User: The target is a DUF952 domain-containing protein: MIWHIALKTDWVDAQAVGDYCVSTRGMTLDEVGYIHCSKPEQIEGVAERFYSDLSELLLLEIDPDLVDADIIDEPPAPGVEELFAHIYGPLPIAAVRSVRQWTKSETGWQLPDQGPESAAALSEPFSA

The starting binder is a nanobody, numbered sequentially: EVQLVESGGGLVQAGGSLRLSCVASGITLFFRTMAWYRQPPGNERDWVATILGMIEFYADSVKGRFTVSRDNAKNTLYLQMNSLEPEDTATYYCWDVHIKIWGQGTLVTVSS

Folding the sequences together gives this model.
Amino acid sequence: MIWHIALKTDWVDAQAVGDYCVSTRGMTLDEVGYIHCSKPEQIEGVAERFYSDLSELLLLEIDPDLVDADIIDEPPAPGVEELFAHIYGPLPIAAVRSVRQWTKSETGWQLPDQGPESAAALSEPFSA
Amino acid sequence: EVQLVESGGGLVQAGGSLRLSCVASGITLFFRTMAWYRQPPGNERDWVATILGMIEFYADSVKGRFTVSRDNAKNTLYLQMNSLEPEDTATYYCWDVHIKIWGQGTLVTVSS
Repeated sequence: MIWHIALKTDWVDAQAVGDYCVSTRGMTLDEVGYIHCSKPEQIEGVAERFYSDLSELLLLEIDPDLVDADIIDEPPAPGVEELFAHIYGPLPIAAVRSVRQWTKSETGWQLPDQGPESAAALSEPFSA
Repeated sequence: EVQLVESGGGLVQAGGSLRLSCVASGITLFFRTMAWYRQPPGNERDWVATILGMIEFYADSVKGRFTVSRDNAKNTLYLQMNSLEPEDTATYYCWDVHIKIWGQGTLVTVSS
């Protein structure tokens, strides 16, 4: 499983369309060419580096077998050795196995010891 | 339209300092990954530094002498260059890692 840090508004918009097309906050798939994703152990670092001003995020659990686009592990920038998964195309919402709500703690962006899959599932007030 | 405009280059004696600026328009730099490259005369473009969120990465040849930073209020990326050497002579470019666009460059000449 690979994971994506998402804003709630972007996820809600994607559900109306059927595809999620945001690379990272404020940058679209069309602008960047890929959707930036994380392995479980990388999520906290990404949130601290890029989402320190926010207190609420979503975690999208992605089944890579349901993604038609190429998924490539590569460095995110020159001089960086750490590899991140990049999806080179739209993410079908059907490939998202779970959506977790993630609230920033007093000590920062911390996940449960057992990883992102232990974070609370998103609850909708008016589920069918 | 996205544009990156470098400035701050010039002639400086060895041991001197310069601060380069890269002003962005059409995008907000706050959470973007940006890099500096340089192209020495007659050579290929070489990576100098990357800013990835709050984390900075440097080529070995510039570590301890160069510092990359950003000012979100001015939408500007900086490269502070200290202890300049003649080998630092190059045209310096900023680069948006995500959308892969270059600025026009600013020439730095370091005299001995």

Reply: Every structure and outcome here is a computed prediction, not a laboratory measurement.

User: Binder Ile55 touches target Arg49, and Val97 touches target Ala77 and Pro78. Is the Ile55→Val/Val97→Tyr variant predicted to bind worse?

Reply: Yes, worse, so the starting design remains the reference. Both positions keep their partners and Tyr97 adds target Pro76, but binder Phe57 loses target Gly79. The larger ring may shift the fit against this loop, though neither mutation is isolated.

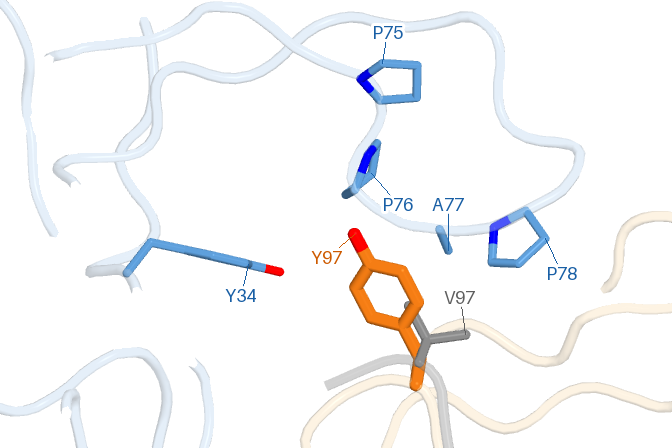
Val97→Tyr, old side chain gray and new orange, beside target Pro76, Ala77 and Pro78 in blue. The close-ups each come from a single predicted structure, whose polar contacts are dashed; a bond that most other predictions lack is treated as absent in the text.

User: Binder Phe31 meets target Arg25 and Phe50, while His98 meets target Met27 and Val32. If Phe31→Tyr/His98→Arg were the only difference from the reference, would predicted binding remain the same?

Reply: No, it would be expected to fall sharply. No reliable bound arrangement emerges, so contacts cannot explain why.

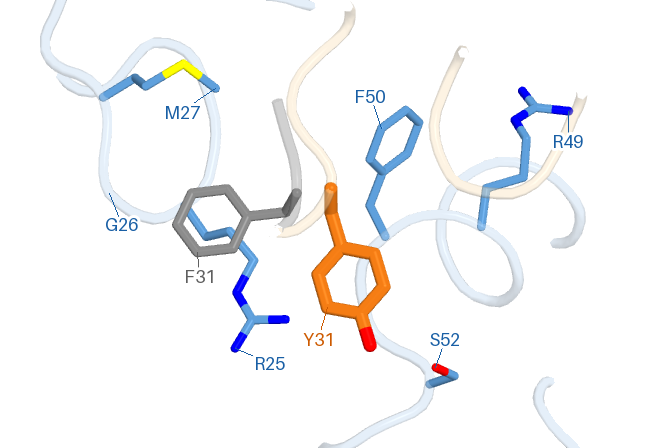
Phe31→Tyr, overlaid on the earlier design's pose, near target Arg25, Met27 and Phe50.

User: Binder Gly53 grazes target Arg49 and Phe50, and Val97 rests on target Ala77 and Pro78. Does the modelled Gly53→Met/Val97→Ile variant hold on more tightly?

Reply: Seemingly not; its predicted grip loosens. Met53 lies against target Phe50 and Ile97 keeps both partners, but binder Tyr37 loses target Pro78. Added bulk may nudge the framework off that loop.

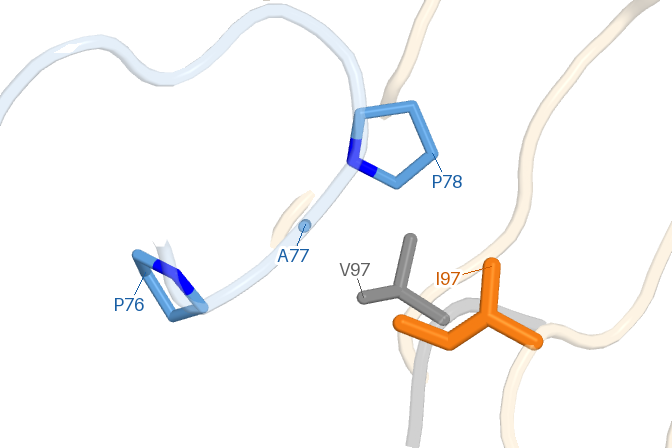
Val97→Ile beside target Pro76, Ala77 and Pro78.

User: Binder Phe57 covers target Gly79 and Val80, Val97 meets target Ala77 and Pro78, and Ile99 meets target Glu31. Tell me plainly whether Phe57→Gln/Val97→Phe/Ile99→Asn helps or harms predicted binding.

Reply: It is predicted to harm it greatly. Phe97 adds target Pro76 and binder Thr33 gains target Ala77, but Gln57 and Asn99 scarcely reach their partners, and binder Tyr37 loses target Pro78. Lost hydrophobic packing plausibly outweighs the gains.

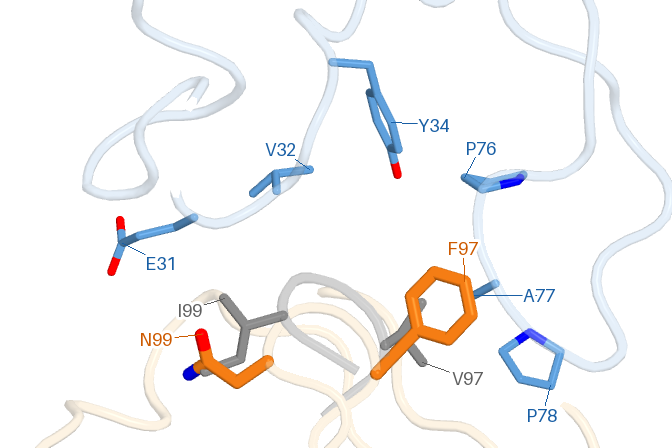
Val97→Phe/Ile99→Asn near target Glu31, Pro76 and Pro78.

User: Binder Phe30 touches target Asp53, Thr50 hydrogen-bonds to target Pro78's backbone, and Phe57 covers target Gly79 and Val80. Suppose Phe30→Asn/Thr50→Val/Phe57→Trp were introduced. What would happen?

Reply: Predicted binding would weaken greatly, with no dependable placement on the target. Valine lacks threonine's hydrogen-bonding hydroxyl, which may matter, but any of the three could be responsible.

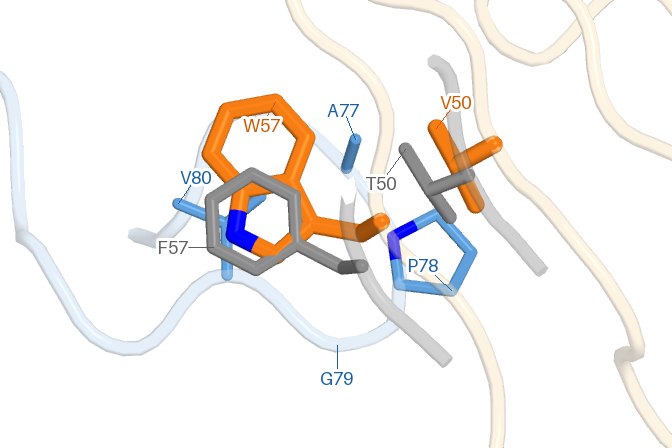
Thr50→Val/Phe57→Trp with target Pro78, Gly79 and Val80.

User: Binder Phe31 contacts target Arg25 and Phe50, and Leu52 contacts target Phe50 and Val80. Is Phe31→Tyr/Leu52→Phe expected to bind worse?

Reply: No, better, and it becomes the reference. Phe52, in CDR2, spans target Arg49, Phe50, Pro76, Val80 and Phe84, perhaps filling a largely hydrophobic hollow. Tyr31 touches target Arg25 and Met27, while binder Val97 loses target Pro78. Neither mutation earns sole credit, but tyrosine's presence here casts suspicion on Arg98 in the earlier pairing.

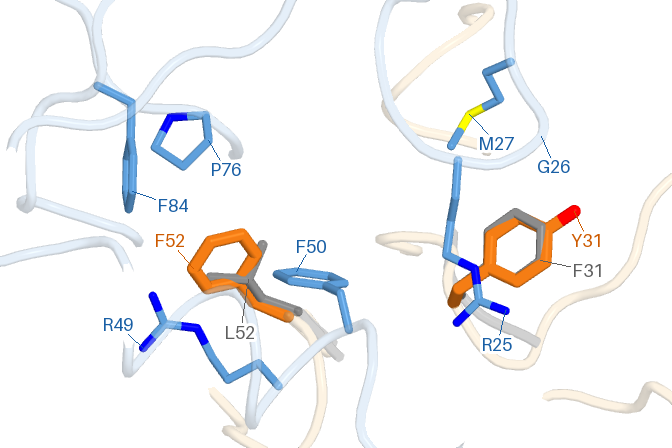
Phe31→Tyr/Leu52→Phe among target Arg25, Phe50, Pro76 and Phe84.

User: Binder Arg32 and His98 now touch target Met27, and Phe57 covers target Gly79 and Val80. With Arg32→Lys/Phe57→Tyr/His98→Asp, would predicted binding remain the same?

Reply: No, it would be expected to increase, and all three carry forward. Lys32 and Tyr57 keep those contacts, and binder Val97 regains target Pro78. Asp98, in CDR3, touches target Met27 and Val32 and hydrogen-bonds to target His36. A short carboxylate may suit that histidine, although its contribution is not isolated.

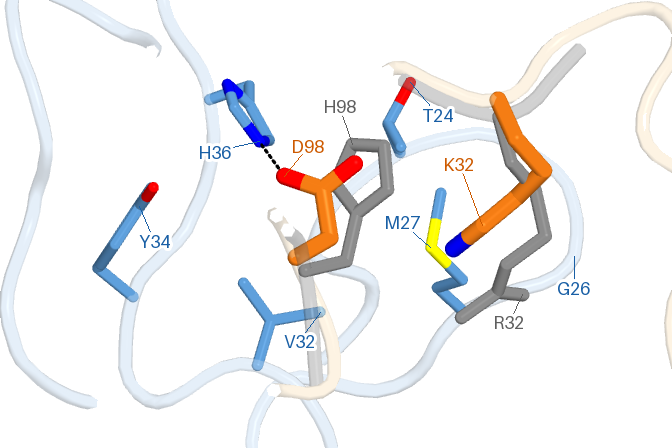
Arg32→Lys/His98→Asp near target Met27, Val32 and His36.

User: Binder Phe30 meets target Asp53, Gly53 skims target Arg49 and Phe50, and Tyr57 covers target Gly79 and Val80. Does the modelled Phe30→Asp/Gly53→Ala/Tyr57→Phe variant hold more tightly?

Reply: Seemingly not; its computed grip loosens. Ala53 packs against both neighbours and Phe57 keeps its partners. However, Asp30 has no stable contact, possibly repelled by target Asp53, and binder Asp98 loses target Val32 and His36.

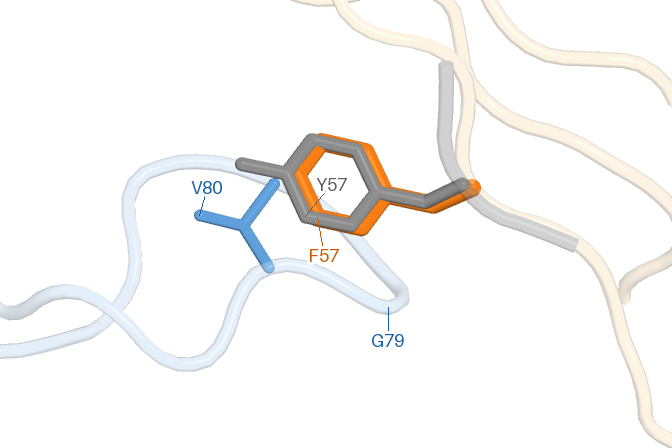
Tyr57→Phe beside target Gly79 and Val80.

User: Binder Gly53 only brushes target Arg49 and Phe50. Does Gly53→Phe alone help or harm predicted binding?

Reply: It harms it severely. The ring reaches target Val46, Arg49, Phe50 and Phe84, yet binder Asp98 again loses target Val32 and His36. Bulk against this helix may tilt the binder, disrupting useful contacts elsewhere.

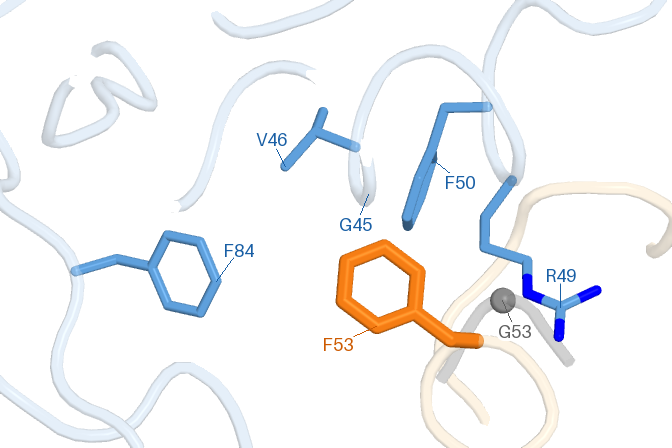
Gly53→Phe among target Val46, Arg49, Phe50 and Phe84.

User: Binder Phe30 touches target Asp53, and Phe52 nestles among target Phe50, Pro76, Val80 and Phe84. Suppose the trial is Phe30→Glu/Phe52→Ile. What happens?

Reply: Binding is expected to weaken. Glu30 finds no lasting partner, and Ile52 retains only target Phe50. Binder Tyr31 gains a hydrogen bond to target Asp53, but binder Asp98 loses target Val32 and His36. Isoleucine probably lacks the ring's reach, and glutamate may face charge repulsion.

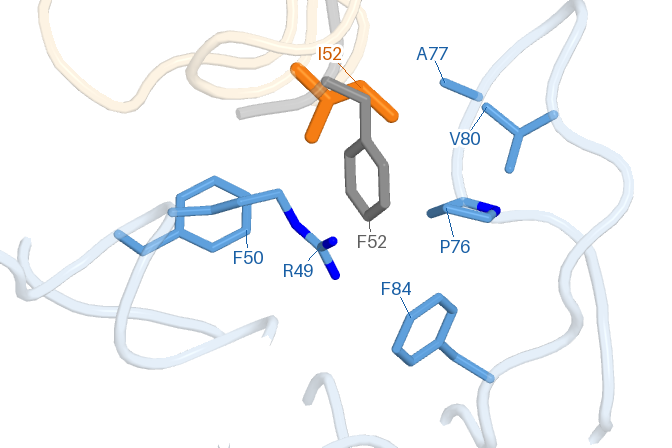
Phe52→Ile with target Phe50, Pro76, Val80 and Phe84.

User: Binder Tyr57 covers target Gly79 and Val80, while Asp98 engages target Met27, Val32 and His36. Is Tyr57→Gln/Asp98→Lys predicted to bind worse?

Reply: Yes, far worse. Both keep their packing partners, but Lys98 hydrogen-bonds to target Tyr34 instead of His36, and binder Tyr37 loses target Pro78. As with arginine, a long positive side chain may fit position 98 poorly, though losing the ring at 57 could also matter.

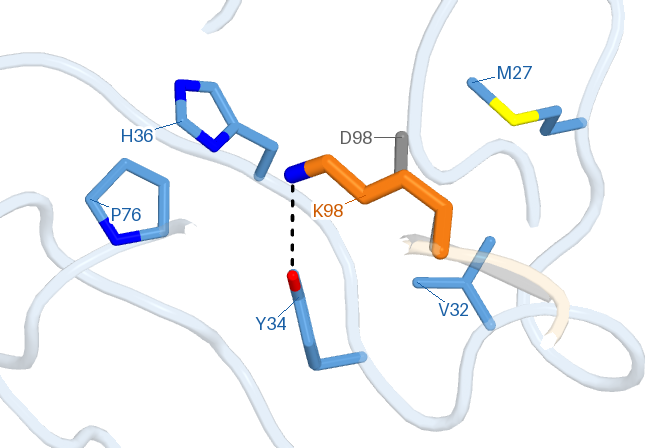
Asp98→Lys near target Met27, Tyr34 and His36.

User: Binder Tyr57 and Asp98 start from those same contacts, with Phe30 against target Asp53. Would Phe30→Tyr/Tyr57→Gln/Asp98→Ser leave predicted binding the same?

Reply: No, it would be expected to drop steeply. Tyr30 adds a hydrogen bond to target Asp53, but Gln57 keeps only target Gly79, and Ser98 merely grazes target Glu31 and Val32. The new bond apparently cannot offset these losses.

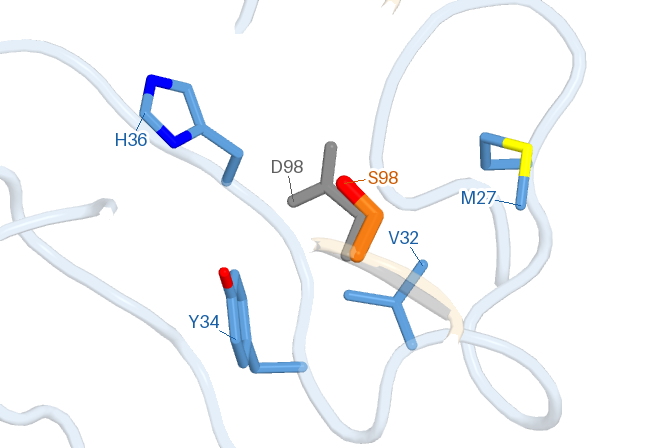
Asp98→Ser near target Met27, Val32 and His36.

User: Binder Ile99 leans on target Glu31. Does the modelled Ile99→Tyr variant hold on more tightly?

Reply: Seemingly not; its predicted grip stays similar, and the reference keeps isoleucine. Tyr99 touches target Met27, Glu31 and Val32 and hydrogen-bonds to that glutamate. The bond may simply replace one with water.

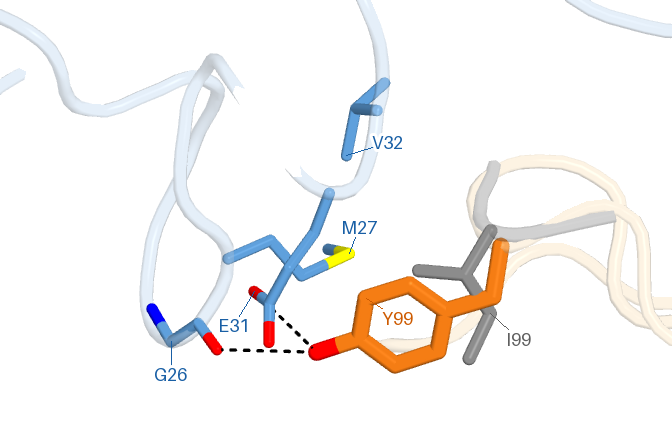
Ile99→Tyr beside target Met27, Glu31 and Val32.

User: Binder Ile55 rests against target Arg49. Tell me plainly whether Ile55→Asp helps or harms predicted binding.

Reply: It is predicted to help, and it joins the reference. Asp55 forms a salt bridge with target Arg49. As the only mutation, it earns the credit, probably because an opposite charge suits arginine better than a hydrocarbon does.

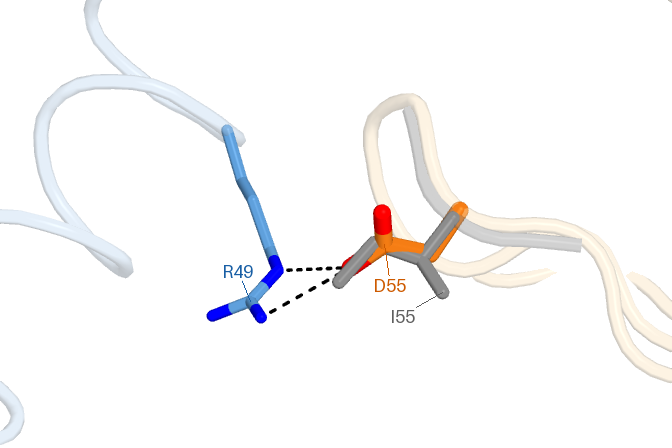
Ile55→Asp beside target Arg49.

User: Binder Tyr57 covers target Gly79 and Val80, Val97 meets target Ala77 and Pro78, and Lys100 hydrogen-bonds to target Val32's backbone. Suppose Tyr57→Thr/Val97→Thr/Lys100→Arg were introduced. What follows?

Reply: Modelled binding weakens greatly. Arg100 keeps the bond, and Thr57 bonds to target Gly79's backbone but loses target Val80. Thr97 loses target Pro78, while binder Lys32 and Asp98 leave target Met27. Small polar side chains may cover the nonpolar loop poorly.

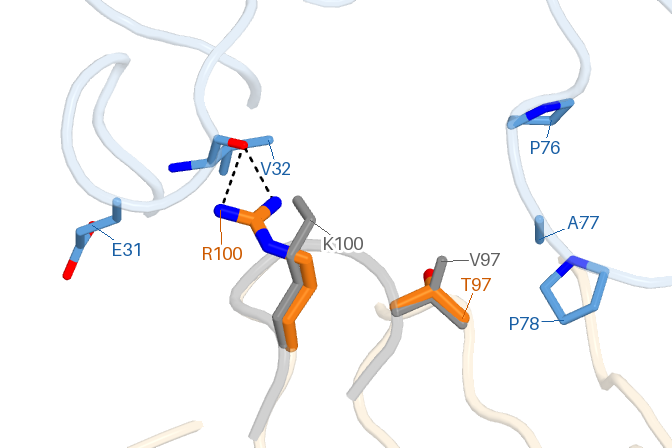
Val97→Thr/Lys100→Arg near target Val32, Ala77 and Pro78.

User: Binder Phe30 touches target Asp53, Gly53 skims target Arg49 and Phe50, and Ile99 meets target Met27 and Glu31. Is Phe30→Glu/Gly53→Asn/Ile99→Gln expected to bind worse?

Reply: Yes, much worse. Asn53 presses on both neighbours, but Glu30 and Gln99 largely disengage. Binder Tyr31, Phe52 and Asp98 lose target Arg25, Arg49 and His36, respectively. Crowding at 53 and lost hydrophobic packing may both contribute.

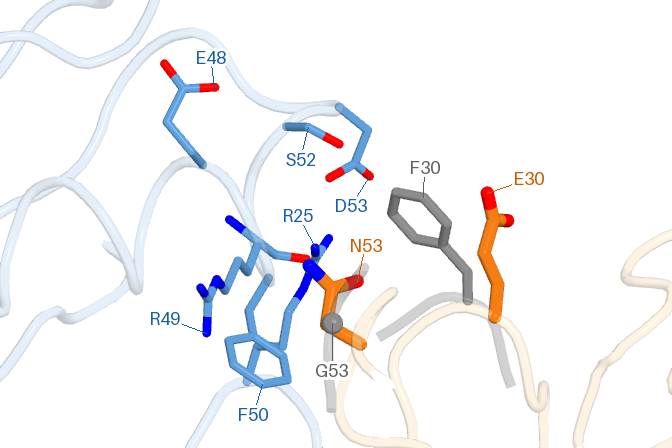
Phe30→Glu/Gly53→Asn near target Arg49, Phe50 and Asp53.

User: Binder Tyr31 now lies against target Arg25 and Phe50. If Tyr31→Asp were the only difference, would predicted binding remain the same?

Reply: No, it would be expected to decrease. Asp31 makes a salt bridge with target Arg25 but loses target Phe50. Aromatic packing seems worth more here than a charge pair.

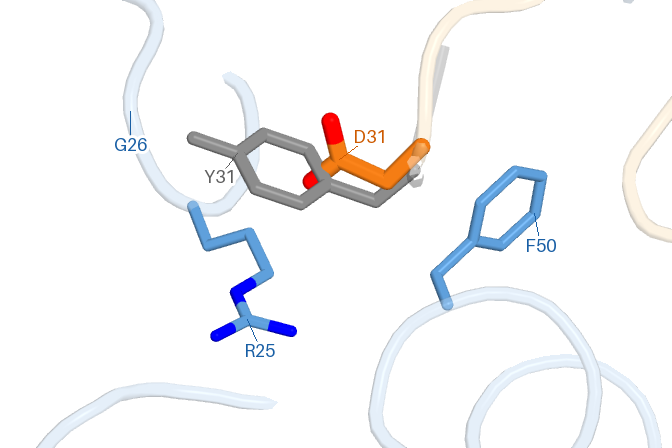
Tyr31→Asp beside target Arg25 and Phe50.

User: Which design is best overall, and what does this target want?

Reply: The best carries Phe31→Tyr/Arg32→Lys/Leu52→Phe/Ile55→Asp/Phe57→Tyr/His98→Asp. Its interface is confidently modelled, and it is predicted to bind far better than the start: EVQLVESGGGLVQAGGSLRLSCVASGITLFYKTMAWYRQPPGNERDWVATIFGMDEYYADSVKGRFTVSRDNAKNTLYLQMNSLEPEDTATYYCWDVDIKIWGQGTLVTVSS

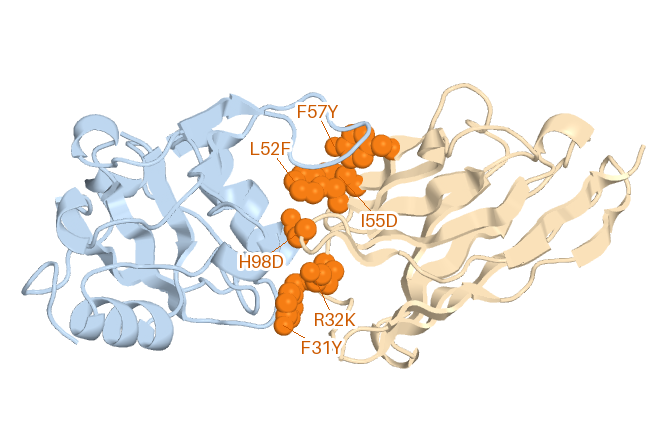
The final complex, target pale blue and binder pale orange, with changed side chains as orange spheres.

The predictions favor aromatic rings at binder positions 31 and 52 around target Phe50, aspartate at 55 facing target Arg49, and aspartate at 98 facing target His36. Along the target's Ala77 to Val80 loop, they favor keeping binder Val97, Thr50's backbone hydrogen bond and phenylalanine or tyrosine at 57, supported by framework Tyr37 and Trp47. Binder position 99 accepts isoleucine or tyrosine.

They also favor retaining binder Phe30 and Gly53, and avoiding acids at 30 and 31, bulk at 53, glutamine or threonine at 57, and positive charge at 98. Only positions 31, 53, 55 and 99 are changed alone, so the other preferences are less certain.